Scientist: The target is a YtxH domain-containing protein from Marinobacter, possibly just one domain of it: MSYRLFAPVVLLLLLSGCSESPESAIDDIADKSKDIVQSARDMADDASDRVGEELDNAKETASERVSRAVDELSGD

The starting design is a 77-residue minibinder: SSNDDFNDKIKDIILQLALAIALLKSLKAVLITLKEKLKNGGYDDLYDQIDDIIDDIDDEIDEIEDKKKDIEKEVNS

Structure prediction before any mutation:
């Protein structure tokens, strides 16, 4: 499931009326909501890491292209 | 080639951020509905607890929107 985070939102809706007491149900919803926030934060952190990797890869490729062009001008 | 591959990967990463934002906005909408029910039922302590989580969600949405905006600037400039 490529959008596994939607399932917790649907689950919150289903659980809103199914606990031993209203206070227990609200505490469970609050805990699960904090887990969903953490998952979204993890997704954003992963995205930031992936951008850094792609920028580093692009820098290495550009450096290799400059080195090759210098070699061609030198007639090596 | 490698420029096309870079652009495609950055687009996927921007989509990942957009999905995180959409998830948080969906959760916020559900919690606002719950907050209204708690207010109408007189459950003030539970109302405050849910309201605090909504504030945290707003803060996280703002942070992720800022990251997405910064990445869009770097790619497009």
């Amino acid at each position: 499931m490529s959008y596994r985070l939607f399932a917790p939102v649907v689950l919150l809706l289903l659980l809103s009326g199914c606990s031993e007491s209203p206070e227990s149900a609200i505490d469970d919803i609050a805990d699960k909501s904090k887990d969903i926030v953490q998952s979204a934060r993890d997704m954003a952190d992963d995205a930031s890491d992936r951008v850094g990797e792609e920028l580093d890869n692009a820098k290495e490729t550009a450096s290799e292209r400059v080195s090759r062009a210098v070699d061609e001008l030198s007639g090596d | 080639s490698s420029n096309d591959d870079f652009n495609d990967k950055i687009k996927d990463i921007i989509l990942q951020l957009a999905l995180a934002i959409a998830l948080l906005k969906s959760l916020k909408a559900v919690l606002i509905t719950l907050k209204e029910k708690l207010k109408n039922g007189g459950y003030d302590d539970l109302y405050d607890q849910i309201d605090d989580i909504i504030d945290d969600i707003d803060d996280e949405i703002d942070e992720i929107e800022d990251k997405k905006k910064d990445i869009e600037k770097e790619v497009n400039s």

What does the site look like?

Colleague: The binder's two helices lie along a helical stretch of the target. They cover a nonpolar stripe that includes target I26, I36, V37, A40, M43, A44, A47 and V51, bordered by charged residues such as target D27, R41, D45, R50 and E54. All structures and binding effects here are computed predictions, not laboratory measurements.

Scientist: Each trial alters the best binder so far, the parent. The first makes substitutions Q49F and E60I, where Q49 rests against target A30 and E60 forms a salt bridge with target R41. What's the predicted effect on binding?

Colleague: Negative. The variant has no reliable placement on the target. Losing the salt bridge may contribute, but the substitutions can't be judged separately.

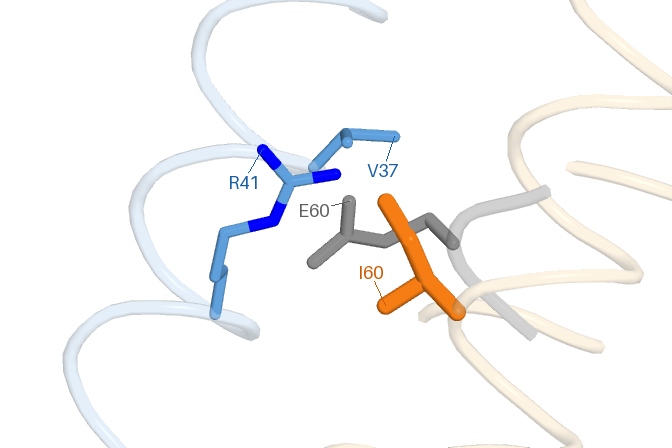
E60I is shown near target V37 and R41, with the old side chain gray, the new one orange and target residues blue. In every panel, a dashed line is a polar contact in that particular model; only those that persist from model to model count as bonds in the text.

Scientist: Binder L24 touches target V37 and A40, and binder I50 touches target I26. Does the L24F and I50V variant hold on as well as the parent?

Colleague: No, it's predicted to hold on less well, and its position is uncertain. Phenylalanine may crowd one nonpolar contact, or the shorter valine may loosen the other.

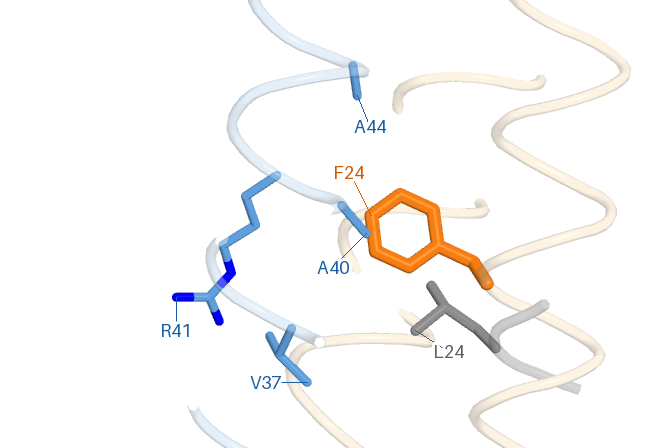
L24F is shown with target V37, A40, R41 and A44.

Scientist: K67, in the binder's second helix, makes a salt bridge with target D45. What does K67R do to binding?

Colleague: It strengthens predicted binding, so this becomes the parent. Arginine keeps the bridge, lies against target A44, and hydrogen-bonds to that residue's backbone and to target S48. Its broad guanidinium group probably reaches more partners than lysine's single amine can.

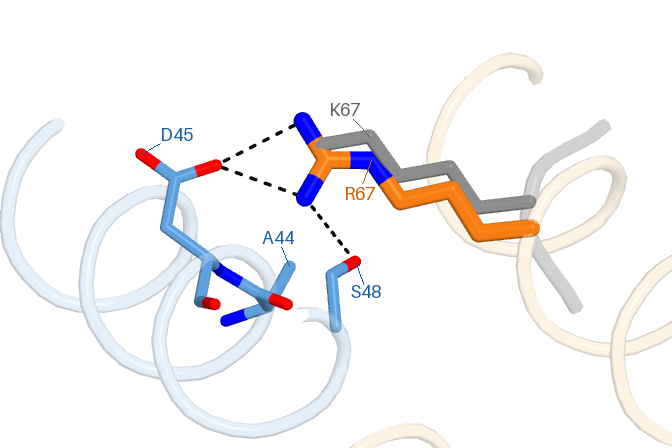
K67R is shown with target A44, D45 and S48.

Scientist: Binder D12 only grazes target R50, as binder E74 does target L55. What's the effect of D12E with E74D?

Colleague: Negative, by prediction. E12 gains a salt bridge with target R50, while D74 has no lasting contact. The contacts don't readily explain the decline, but they show that an added salt bridge is no guarantee of improvement.

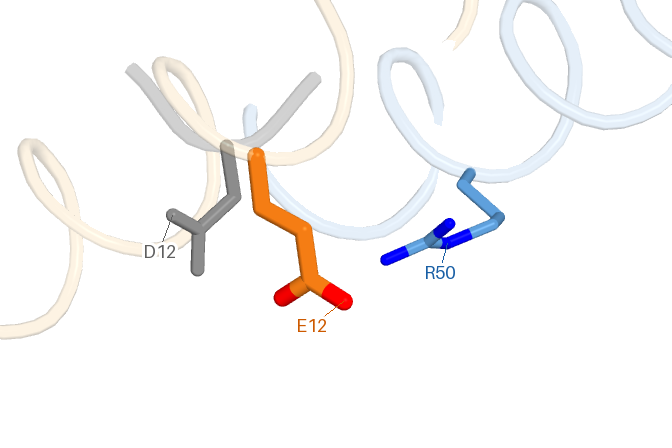
D12E is shown beside target R50.

Scientist: Next come S2I, I13V, L24Q and R67N. S2, in a loop, hydrogen-bonds to target R65, and I13 sits against target A47, R50 and V51. L24 covers target V37 and A40, and R67 engages target A44, D45 and S48. Does this variant hold on as well?

Colleague: No, it's predicted to hold on far less well, with no dependable bound arrangement. Shrinking I13, making position 24 polar and removing the charge at 67 could each hurt, though none is isolated.

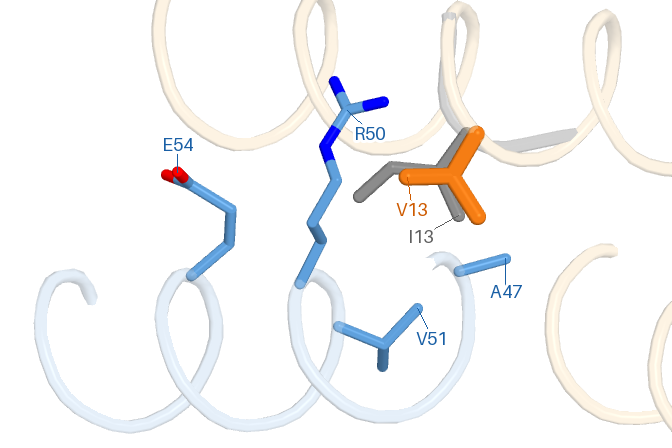
I13V, laid onto the parent's pose, is shown with target A47, R50, V51 and E54.

Scientist: Binder A20 nestles against target A40 and M43, while binder E74 brushes target L55. What do A20D and E74K do?

Colleague: They greatly weaken predicted binding, and no clear pose emerges. I suspect the cost of burying aspartate's charge in a tight nonpolar spot, although E74K may contribute.

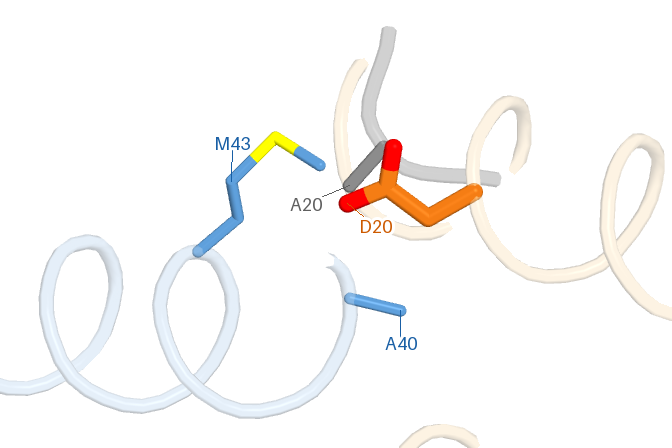
A20D is shown with target A40 and M43.

Scientist: In the current parent, Q49 touches target A30 and hydrogen-bonds to target D27. What's the effect of Q49R?

Colleague: Positive, in the prediction, and it's carried forward. R49 forms a salt bridge with target D27. Pairing opposite charges apparently outweighs losing both the contact with target A30 and binder I57's contact with target V37.

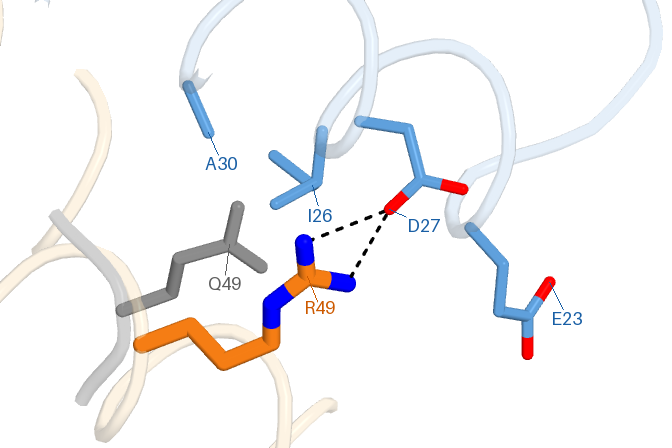
Q49R is shown with target E23, I26, D27 and A30.

Scientist: In the binder's first helix, K9 now just leans on target E54, and L17 covers target A44 and A47. With K9R and L17F, does it hold on as well as before?

Colleague: Yes, and even better in the prediction, so both stay. R9 makes a salt bridge with target E54, and F17 extends leucine's contacts to target S48, though binder R67 stops resting on target A44. Those small target side chains plausibly leave room for a ring, but either substitution could supply the gain.

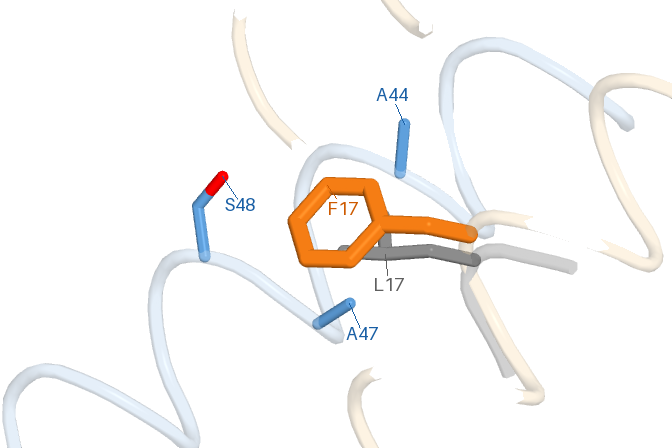
L17F is shown with target A44, A47 and S48.

Scientist: Now take I13L, L23F, L27Q and E74R. I13 meets target A47, R50 and V51, while L23 meets target I36 and A40. L27 lies on target S33 and I36, and E74 skims target L55. What happens to binding?

Colleague: It's predicted to weaken sharply. L13 keeps the same partners and R74 remains marginal, but F23 loses steady contact and Q27 retains only target I36. Binder Q16 also loses its hydrogen bonds to target D46, R50 and the M43 backbone. New contacts from binder I10 and V30 suggest a shifted fit that fails to compensate.

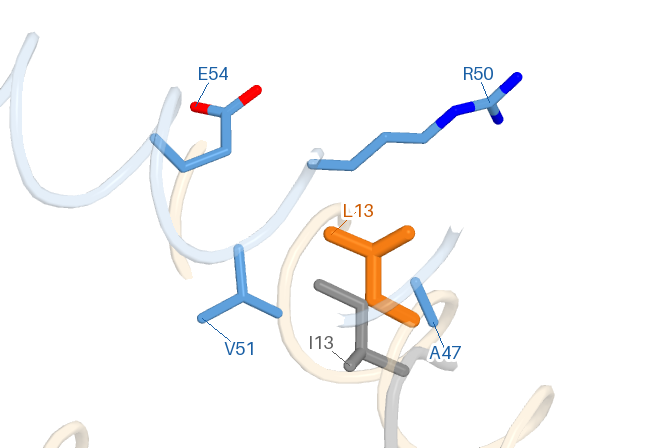
I13L is shown with target A47, R50, V51 and E54.

Scientist: Another trial combines L23M, K37F, I71A and E74I. L23 touches target I36 and A40, K37 has no regular partner, I71 touches target V51, and E74 hardly reaches target L55. What's the effect?

Colleague: Positive, as modelled, making this the parent. M23 moves to target M43, F37 meets target L5, and I74 settles on target L55, while A71 only grazes target V51. Binder I10 and L19 also pick up target E54 and M43, respectively. Wider nonpolar coverage probably helps, but no single substitution can take the credit.

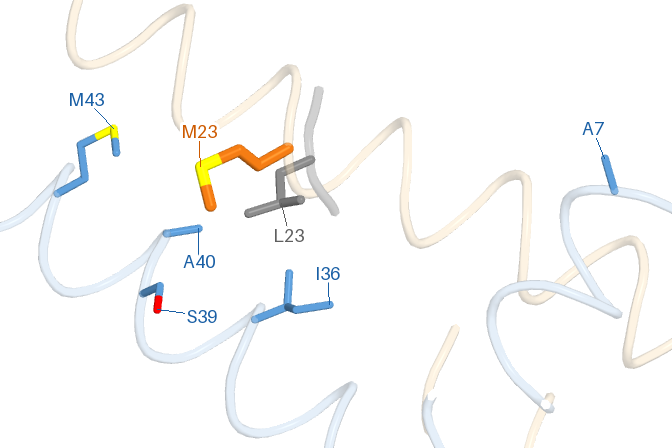
L23M is shown with target A7, I36, S39, A40 and M43.

Scientist: With binder I10 now against target E54, does the I10M variant hold on as well?

Colleague: Yes, about as well by prediction, so the parent stays. M10 adds target V51, and binder V30 reaches target V9. The extra packing may only offset the cost of restraining a flexible methionine.

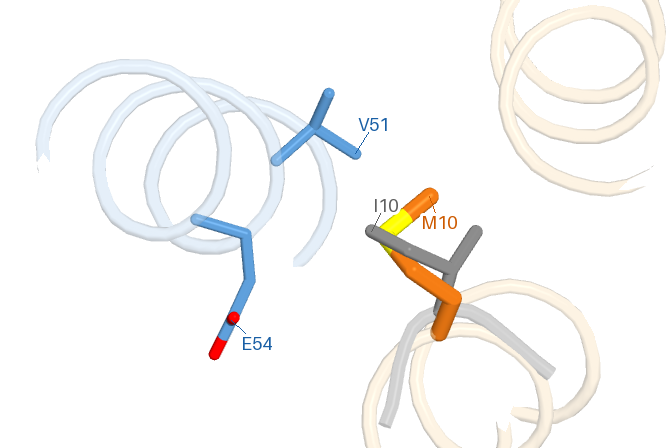
I10M is shown with target V51 and E54.

Scientist: Binder A71 scarcely reaches target V51. What does A71E do to binding?

Colleague: It weakens predicted binding. E71 presses against target V51, and binder R67 regains contacts with target A44, but binder E60 loses its packing against target R41. A carboxylate is probably a poor neighbor for valine, especially on such an acidic target.

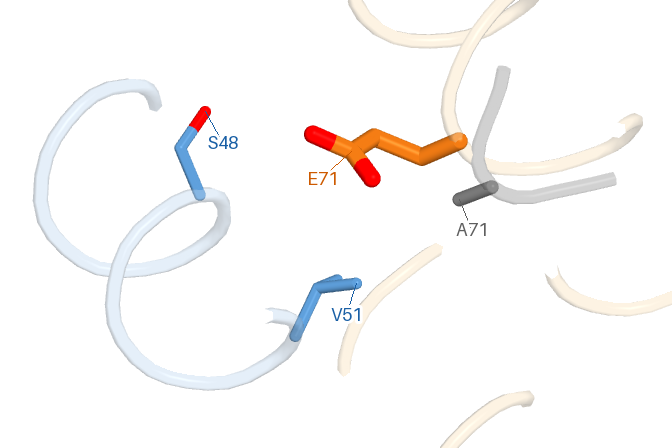
A71E is shown with target S48 and V51.

Scientist: Binder L19 rests on target M43. What's the effect of L19M?

Colleague: Neutral, as computed, and it isn't kept. M19 holds the same contact, and binder M23 adds target S39. Either nonpolar side chain seems adequate.

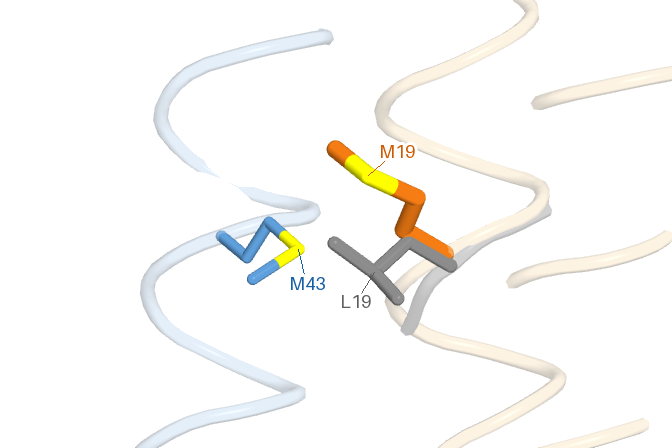
L19M is shown beside target M43.

Scientist: Binder T33 has no consistent partner, and binder I53 touches target A30. Does the T33P and I53L variant hold on as well?

Colleague: Yes, predicted binding is about the same, and the parent stands. P33 touches target L5, while L53 switches to target S33. These may be contacts of little net value.

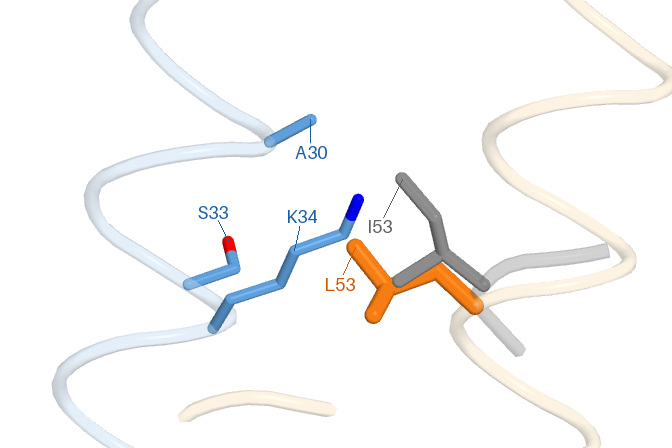
I53L is shown with target A30, S33 and K34.

Scientist: Binder N3 makes no lasting contact, and L19 lies on target M43. What do N3E and L19M do together?

Colleague: Nothing notable; predicted binding holds steady, and neither is adopted. E3 finds no partner, M19 only brushes target M43, and binder M23 again adds target S39. Position 3 seems too peripheral to matter much.

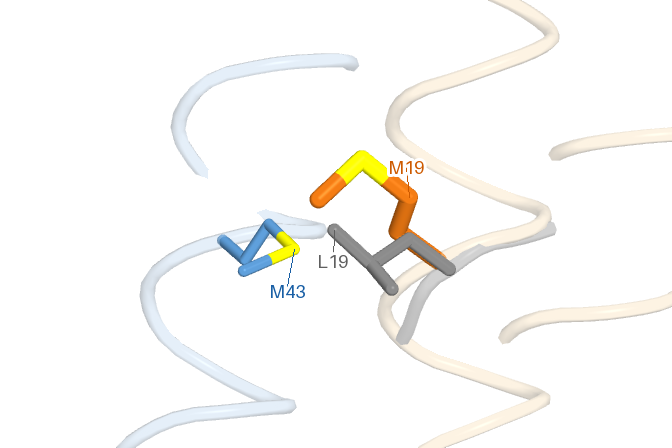
L19M is shown with target M43.

Scientist: What's the effect of I10M with Y47H? I10 touches target E54, while binder Y47 has no stable contact with the target.

Colleague: Neutral in the prediction, leaving the parent unchanged. M10 again adds target V51, and H47 stays unengaged. Since I10M alone is also neutral, Y47H appears to matter little.

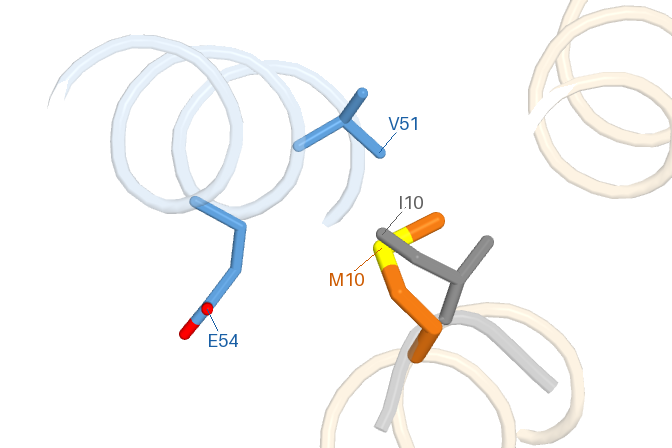
I10M is shown beside target V51 and E54.

Scientist: And T33P alone, where the binder's threonine lacks a steady partner? Does that variant hold on as well?

Colleague: Yes, about as well, as modelled, so it isn't kept. P33 meets target P8 and binder R49 packs against target D27, while binder Y43 and L46 lose target P22. Proline often disturbs helices, but here gains and losses may cancel.

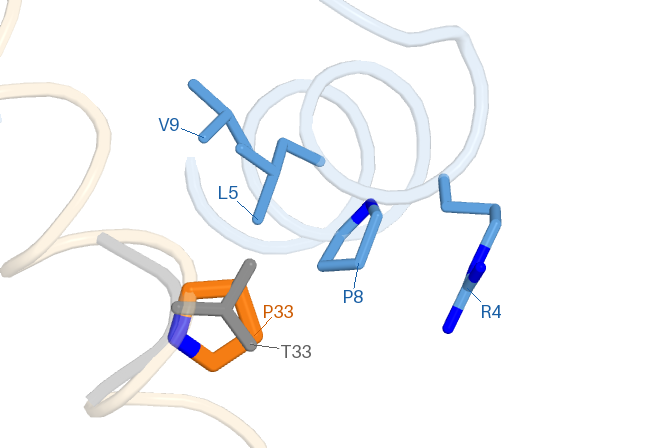
T33P is shown with target R4, L5, P8 and V9.

Scientist: Which design comes out best overall?

Colleague: The one carrying K9R, L17F, L23M, K37F, Q49R, K67R, I71A and E74I. It's predicted to bind far better than the starting design, with a confidently modelled interface: SSNDDFNDRIKDIILQFALAIAMLKSLKAVLITLKEFLKNGGYDDLYDRIDDIIDDIDDEIDEIEDRKKDAEKIVNS

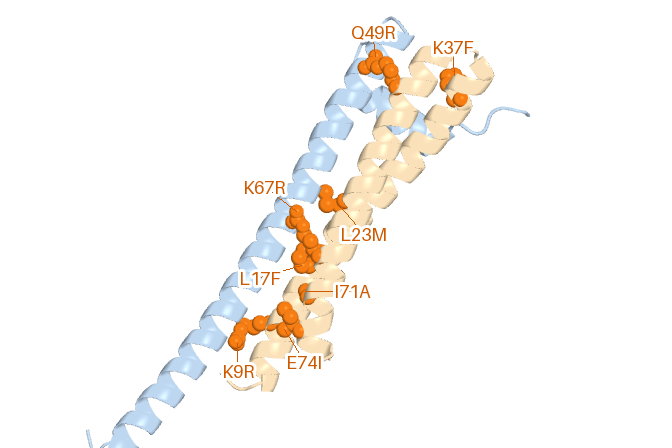
The whole final complex is shown with the target pale blue, the binder pale orange and side chains that differ from the start as orange spheres.

Scientist: So what does this target want from a binder?

Colleague: The predictions favor a long nonpolar face. Binder I13, F17, A20, M23, L24 and L27 cover the middle of the target's stripe, and binder L34, L38, L46 and I50 gather around target I26. Binder F37 and I74 extend the coverage to target L5 and L55, though their individual worth is unknown.

Along the edges, they favor complementary charges. Arginines at binder 49 and 67, facing target D27 and D45, have the clearest support, since each improves predicted binding alone. Binder R9 and E60 pair with target E54 and R41, and binder Q16 supplies central hydrogen bonds.

They disfavor glutamate at binder 71. With less certainty, because those substitutions come in groups, they also disfavor polar or charged residues at 20, 24 and 27, and phenylalanine at 23 or 24. Methionine at 10 or 19 changes little, so the predictions favor keeping the nonpolar core intact and matching the charges beside it over simply adding contacts.